The target is a GGDEF domain-containing protein from Acetobacterium, possibly a single domain of it.

Target sequence: MDDLLENEYRRSNRTDLPFAVILLDVDQFKWVNDHFDHQAGDAILVELAKILRSSIRATDSVGRWGGEEFLIILPDTDETGAMNFAEKLRMRICEAHFEKPEHITASLGVTVYRGDCQLETIITRADHAMYAAKKAGRNQVHRI

The starting design is a 94-residue minibinder: GAKRELRRIFAIIERYLGRDDAASKREAGRHERALERLLATGRLSPSMEYFAERIAEYARRLKDDDDSNRRSPAGLRLYVRVLRVHHDNLVAQL

In silico complex, binder last:
Amino acid sequence: MDDLLENEYRRSNRTDLPFAVILLDVDQFKWVNDHFDHQAGDAILVELAKILRSSIRATDSVGRWGGEEFLIILPDTDETGAMNFAEKLRMRICEAHFEKPEHITASLGVTVYRGDCQLETIITRADHAMYAAKKAGRNQVHRI
Amino acid sequence: GAKRELRRIFAIIERYLGRDDAASKREAGRHERALERLLATGRLSPSMEYFAERIAEYARRLKDDDDSNRRSPAGLRLYVRVLRVHHDNLVAQL
């Protein structure tokens, strides 16, 4: 995942094409582990990964960023395209049927790189947007 | 104050990043716990609490790297740079 992000950053700098980064976190994931068990939490992450992989294009990338966090890279994607993709993904997760609990939601942070910052700042912008989504009530998408 | 303490904790964590030995991991663990104690004081604004929590999370991931989630050298360097940006944002708010 880290190498894919750095490669897209270098490609964007060469071509002047933008790319989007989405950071996704499963809402109330600790509660799931505490209320059910770690196996239930693991099953959610497996099913979520399937939803994510089926939602991206061949040129896109998705991978685990942390415990319940996923990073998505959308090459050649502007703000409107990134927000449309992220909102559609949020809805697919919200509407999907999981085993325990039957329904989960996610908070998503979106940012678009346009040659305007260092690689690590792309991540922190997406992270801050995801935090804003959580603070605003979860189950939503914010962009910075 | 809290600002100087957080700067000191981050500087120590950064010094030990990239070392794969027990002493470095114990030191990272001490700083993770110090950040958690600072968060528990309730002296930070909500946004400052968020950045402090992210610093602690990244330090925890670095501490645990040898068991399940080992980073490539490039990935480790990226993690350190991300941690630095979160630290600088927190310091700017203090």

The site on the target spans a helix bearing Glu120, Thr124, Asp127 and Tyr131, a loop bearing Trp65, the strand residue Glu69 and the N-terminal Asp2. The binder faces it mainly with its third and fifth helices.

Structures and binding outcomes alike are computed here, not measured. Each candidate is compared with the parent, the best design so far, and its substitutions are kept only if it replaces that parent.

## Candidate 1

In this model, S47N+Y50K+R71K appears to leave the binder far worse at binding the target. In the parent, Tyr50 hydrogen-bonds to the backbone of target Asp127 and rests against Tyr131, while the binder's loop residue Arg71 pairs with target Asp2. Ser47 has no stable partner. No reliable pose emerges, perhaps because lysine lacks both tyrosine's ring and arginine's broad hydrogen-bonding head.

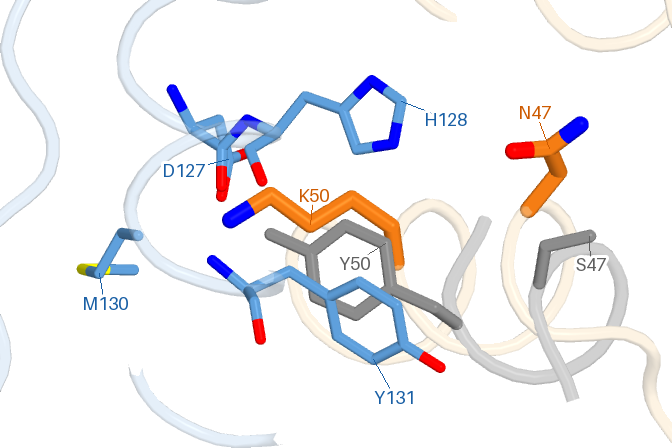
Y50K and S47N are overlaid on the parent's pose near Asp127 and Tyr131, with old side chains gray, new ones orange and target residues blue. Dashes in these pictures mark polar contacts in a single prediction; the text follows the consensus of the predictions, so the two can differ.

## Candidate 2

Against the parent, R54E+R81K+V85E is computed to bind far worse, with no dependable placement. Binder Arg54 normally forms salt bridges with target Glu69 and Asp127, and binder Arg81 and Val85 both meet target Glu120. The new glutamates would face acidic groups, making repulsion a plausible cause.

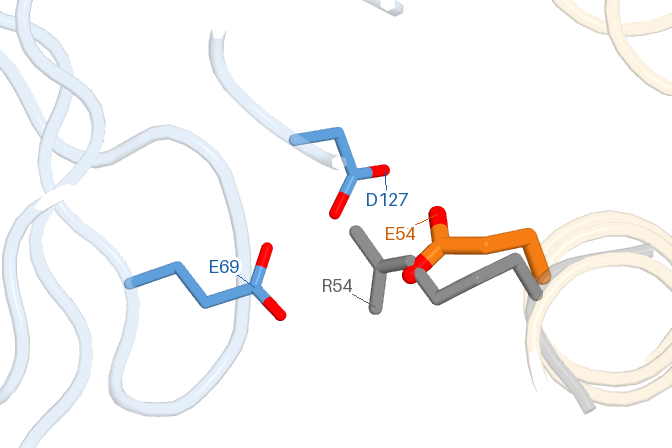
R54E is overlaid on the parent's pose beside target Glu69 and Asp127.

## Candidate 3

Variant R54Y+A74W+Y79N shows a large predicted loss of affinity, and its pose is uncertain. Tyrosine cannot supply the charge of binder Arg54, and asparagine offers little of the surface that binder Tyr79 lays against target Trp65. Tryptophan also adds bulk where binder Ala74 only grazes target Asp3.

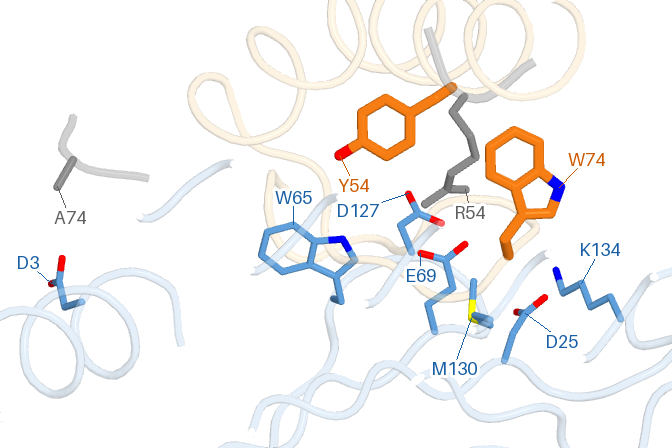
A74W and R54Y are overlaid on the parent's pose near target Asp3, Glu69 and Asp127.

## Candidate 4

Y50E+L78V+Y79R appears to weaken modelled binding greatly. The parent's Leu78 lies against target Trp65, Leu119 and Glu120, with its Tyr79 also on Trp65. Shortening one and charging the other may spoil this nonpolar patch, while binder Glu50 would approach target Asp127. No trustworthy pose is available to check this.

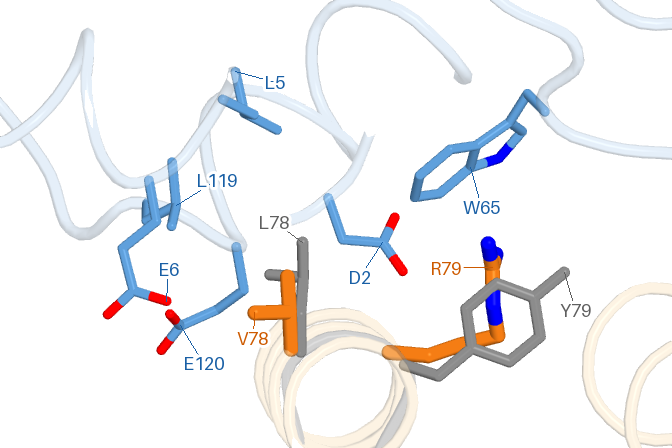
L78V and Y79R are overlaid on the parent's pose near target Trp65, Leu119 and Glu120.

## Candidate 5

G75Y+V82T+H86Y is predicted to bind worse than the parent, with its placement unresolved. On the binder's fifth helix, Gly75 brushes target Asp2, Val82 contacts target Glu120 and Ile123, and His86 hydrogen-bonds to target Asp127. The tyrosines may crowd this face, and threonine puts a hydroxyl into a largely nonpolar contact.

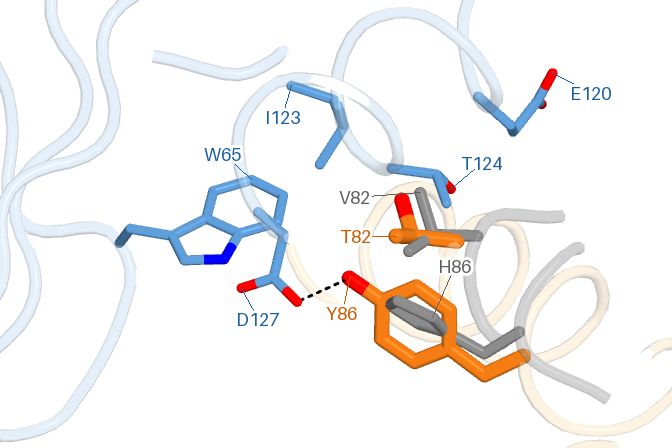
H86Y and V82T are shown with target Glu120, Ile123, Thr124 and Asp127.

## Candidate 6

Variant Y58L+R61A+R71F loses predicted affinity and has no settled pose. In the parent, Tyr58 packs against and hydrogen-bonds to target Trp65, Arg61 pairs with target Glu69, and Arg71 holds target Asp2 and the Trp65 backbone. The nonpolar replacements can supply none of these polar bonds.

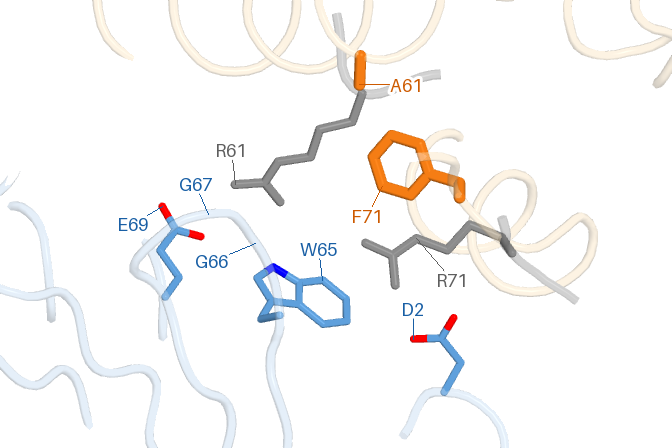
R71F and R61A are overlaid on the parent's pose near target Asp2, Trp65 and Glu69.

## Candidate 7

In the model, R54Q+R81V leaves the binder much less able to bind, and no convincing complex forms. Glutamine can donate hydrogen bonds, but it lacks the charge that binder Arg54 offers target Glu69 and Asp127. Valine likewise forfeits the salt bridge from binder Arg81 to target Glu120.

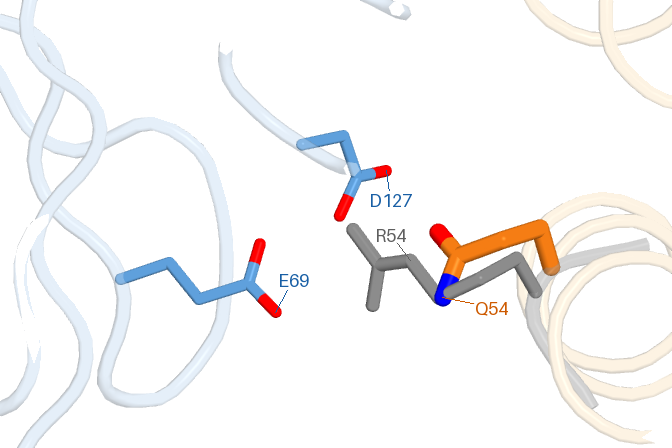
R54Q is overlaid on the parent's pose beside target Glu69 and Asp127.

## Candidate 8

Relative to the parent, R54Y+R61G+L78W is computed to bind far worse. It removes the binder arginines that pair with target Glu69, and glycine may loosen the third helix. Tryptophan could also overfill the space by target Trp65 and Leu119, although the pose is too doubtful to tell.

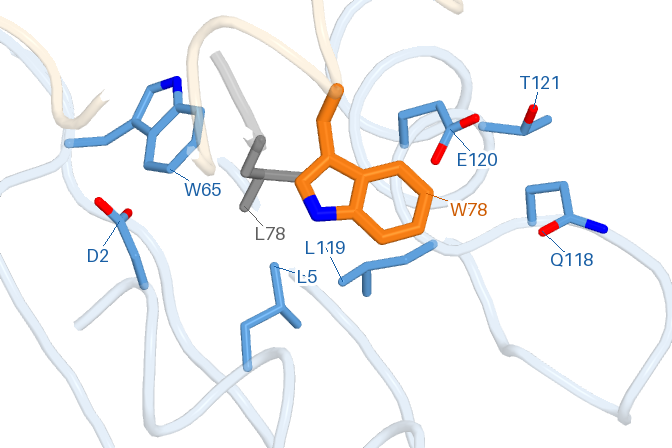
L78W is overlaid on the parent's pose near target Trp65, Leu119 and Glu120.

## Candidate 9

Variant R71L+H86Y brings a predicted drop in affinity, without a reliable pose. Leucine cannot keep binder Arg71's salt bridge to target Asp2, and tyrosine may fit less well than binder His86 against target Thr124 and Asp127. Either could be responsible.

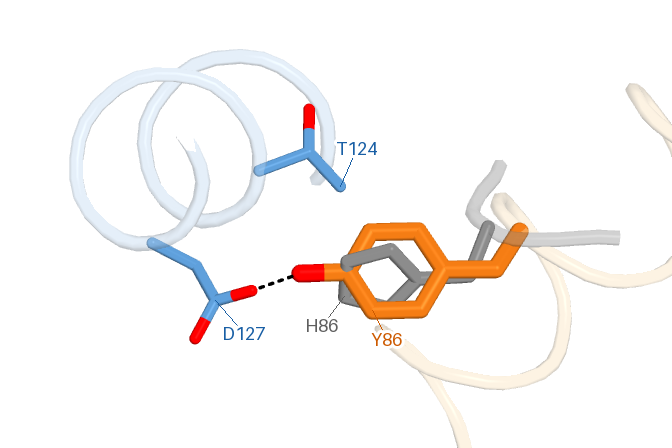
H86Y is shown beside target Thr124 and Asp127.

## Candidate 10

R54N+L78V appears to leave modelled binding far weaker and the pose undetermined. Both binder side chains shrink: neutral asparagine is ill suited to spanning target Glu69 and Asp127, and valine has less reach toward target Trp65 and Leu119.

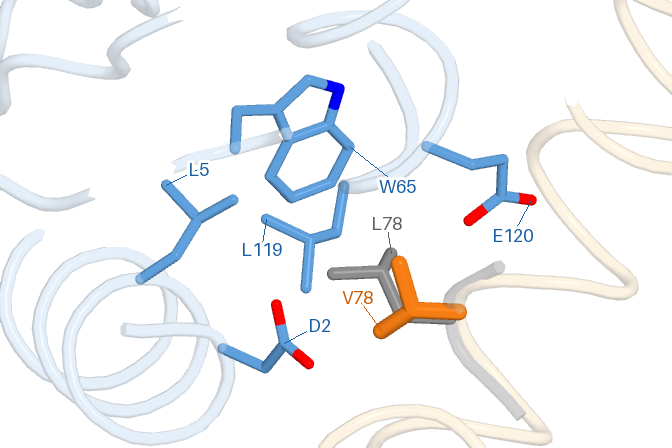
L78V is overlaid on the parent's pose near target Trp65 and Leu119.

## Candidate 11

Against the parent, A40D+N69T+H86M is computed to bind far better, and it becomes the new parent. Binder positions 40 and 69 make no lasting target contact before or after. Met86 keeps the histidine's packing on target Thr124 and Asp127 but gives up its hydrogen bond.

Nearby, binder Tyr50 trades its bond to the target's Asp127 backbone for one to the Thr124 backbone. Binder Glu53 and Arg54 now pack on target Tyr131, while binder Leu78 leaves target Glu120. Flexible methionine may let the helices settle more snugly, but its contribution is not isolated.

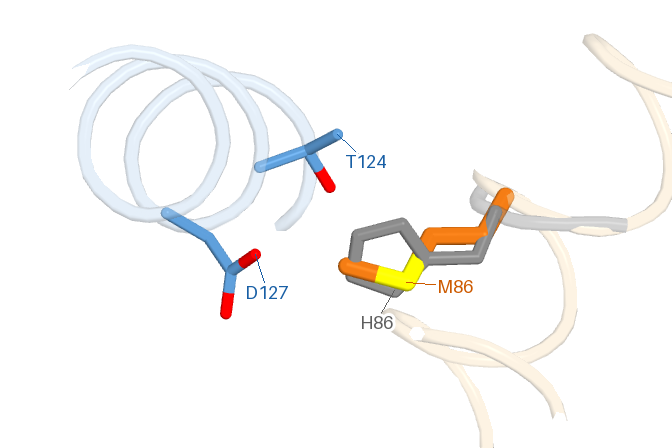
H86M is shown beside target Thr124 and Asp127.

## Candidate 12

Variant E49Q+R54V suffers a large predicted loss of affinity, with no credible placement. Binder Glu49 only skims target Tyr131, whereas binder Arg54 packs on that ring as well as bridging Glu69 and Asp127. The short, uncharged valine is therefore the likelier cause.

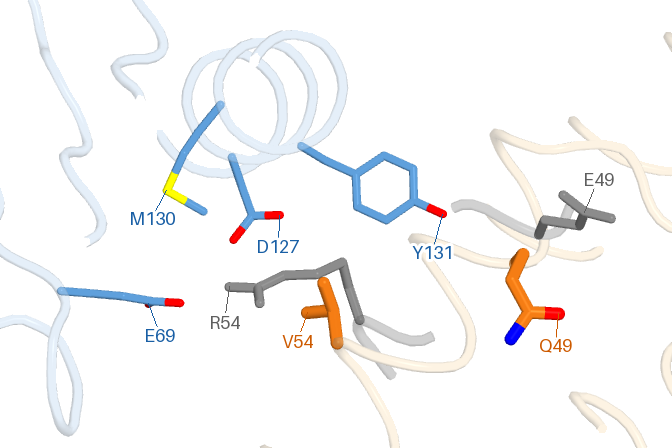
R54V and E49Q are overlaid on the parent's pose near target Glu69, Asp127 and Tyr131.

## Candidate 13

In this model, E53F+R54H appears to make binding far worse, and the pose is unreliable. Phenylalanine cannot reproduce the hydrogen bond from binder Glu53 to target Tyr131. Histidine, shorter than arginine and mostly neutral, is a poor match for the target's Glu69 and Asp127.

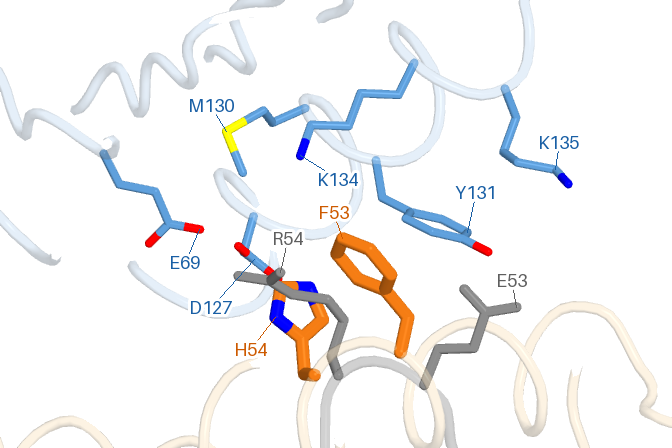
R54H and E53F are shown with target Glu69, Asp127 and Tyr131.

## Candidate 14

Y50N+R70L is predicted to bind far worse than the parent. Binder Asn50 still hydrogen-bonds to target Asp127 and touches Tyr131, but loses the tyrosine's bonds to the Thr124 and His128 backbone and its packing on Asp127 and His128. Binder Glu53 and Tyr58 also lose hydrogen bonds, to target Tyr131 and Trp65 respectively.

Leu70 removes a binder charge near the like-charged target Arg64, and binder Glu49 gains bonds to target Tyr131 and Lys135. These apparently do not make up for the lost tyrosine contacts.

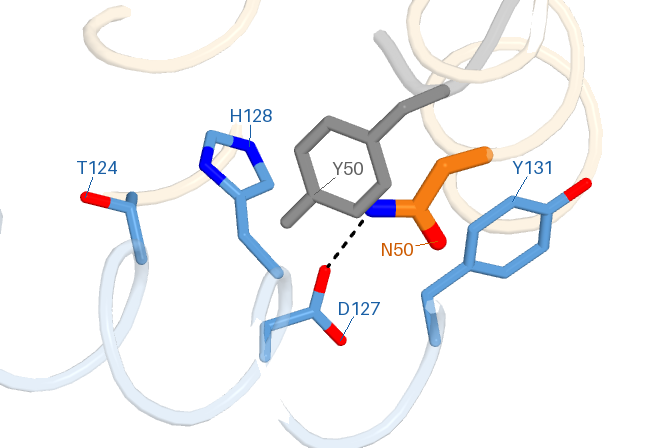
Y50N is shown with target Thr124, Asp127, His128 and Tyr131.

## Candidate 15

Variant E53M+R54M shows a steep fall in predicted affinity and no secure pose. Methionines could preserve some packing on target Tyr131, but neither binder Glu53's hydrogen bond nor Arg54's salt bridges. Length alone seems insufficient here.

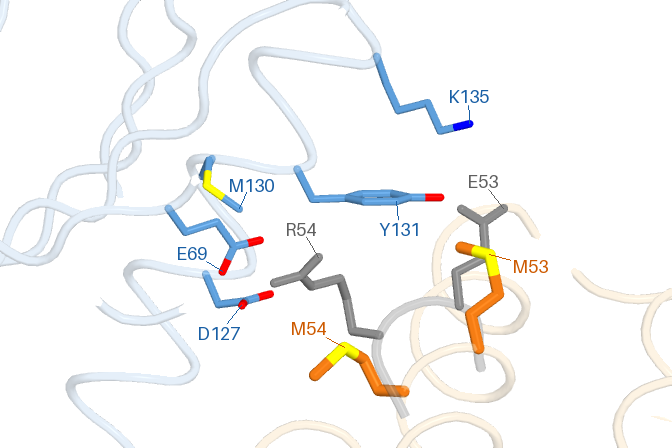
R54M and E53M are overlaid on the parent's pose near target Glu69, Asp127 and Tyr131.

## Candidate 16

In the model, I55A+S68W appears to leave the binder better at binding, and both substitutions pass into the new parent. Neither position, in the binder's third and fourth helices, steadily touches the target before or after. The contacts do not explain the gain.

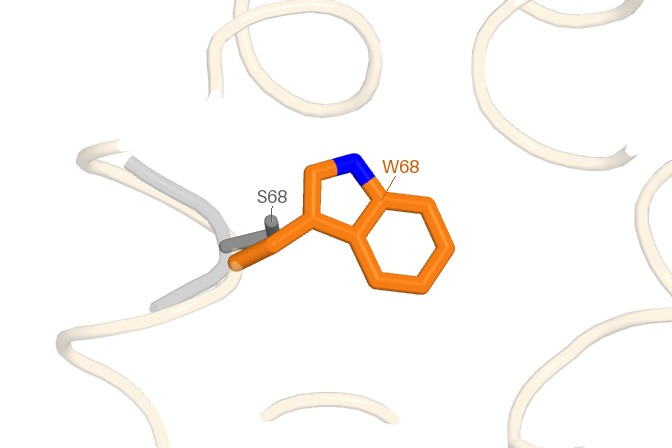
S68W is shown with no target residue near enough to draw.

## Candidate 17

Compared with the parent, R61Y+V82N is computed to bind far worse, and the pose shifts. Binder Tyr61 merely grazes target Glu69, where arginine formed a salt bridge, and binder Glu57 now lies close to that same acid. Binder Asn82 retains contact with target Trp65 but loses Glu120 and Ile123. Packing from binder Arg54, Leu78 and Arg81 also recedes, suggesting that the disturbance spreads along both helices.

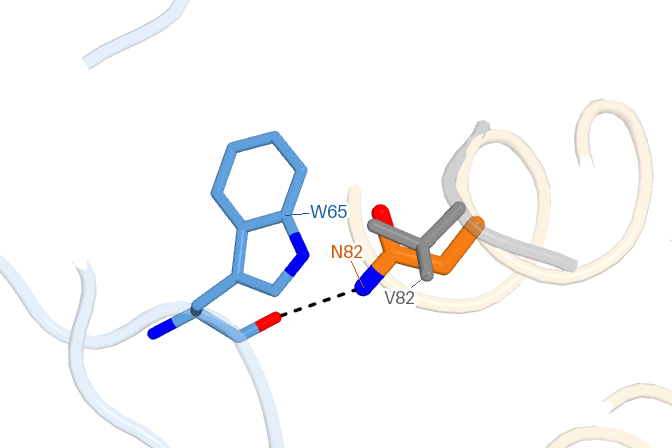
V82N is shown beside target Trp65, with the parent binder laid onto the new pose.

## Candidate 18

Variant H31F+R60E gains predicted affinity and replaces the parent. These positions, in the binder's second and third helices, have no persistent target contact in either design. An effect on the binder's own fold is conceivable, but the interface offers no explanation.

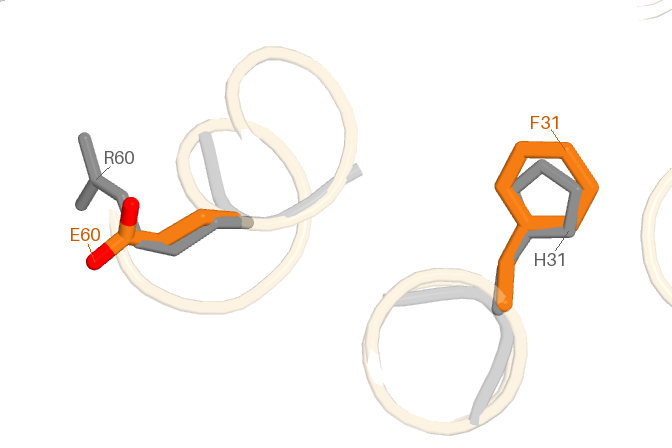
H31F and R60E are shown with no target residue within drawing range.

## What the target asks of a binder

The best design overall is candidate 18, which carries H31F+A40D+I55A+R60E+S68W+N69T+H86M. It has a confidently modelled interface and is predicted to bind far better than the start.

Final sequence: GAKRELRRIFAIIERYLGRDDAASKREAGRFERALERLLDTGRLSPSMEYFAERAAEYAERLKDDDDWTRRSPAGLRLYVRVLRVMHDNLVAQL

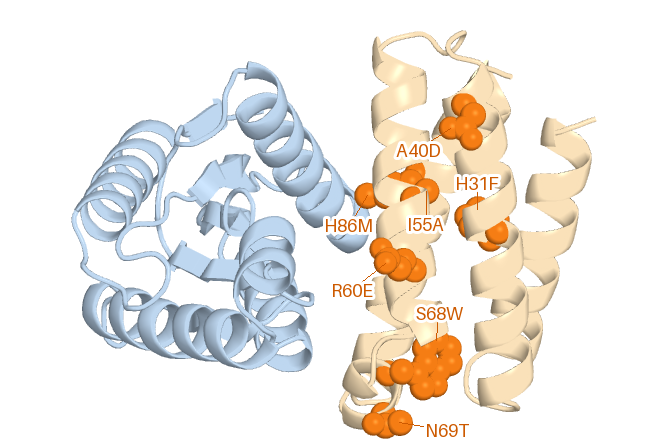
The final complex shows the target in pale blue, the binder in pale orange and the side chains that differ from the start as orange spheres.

The predictions favor positive binder side chains facing the target's acids: Arg54 between Glu69 and Asp127, Arg61 at Glu69, Arg71 at Asp2 and Arg81 at Glu120. The case is strongest for Arg54, since every candidate replacing it fares far worse, though always with other substitutions present.

Around these charges, they favor keeping the binder's aromatic residues, Tyr50 along the target helix and Tyr58 and Tyr79 on target Trp65, together with binder Glu53 bonded to target Tyr131. The fifth helix suits moderately sized nonpolar side chains: Leu78, Val82, Val85 and Met86 cover the target surface from Leu119 to Asp127.

The predictions argue against neutralizing the interface arginines, adding acids opposite the target's own, shrinking binder Tyr50 or Leu78, making position 82 polar, or placing large rings at 78 or 86. Because the substitutions all come in combinations, each of these preferences remains an inference.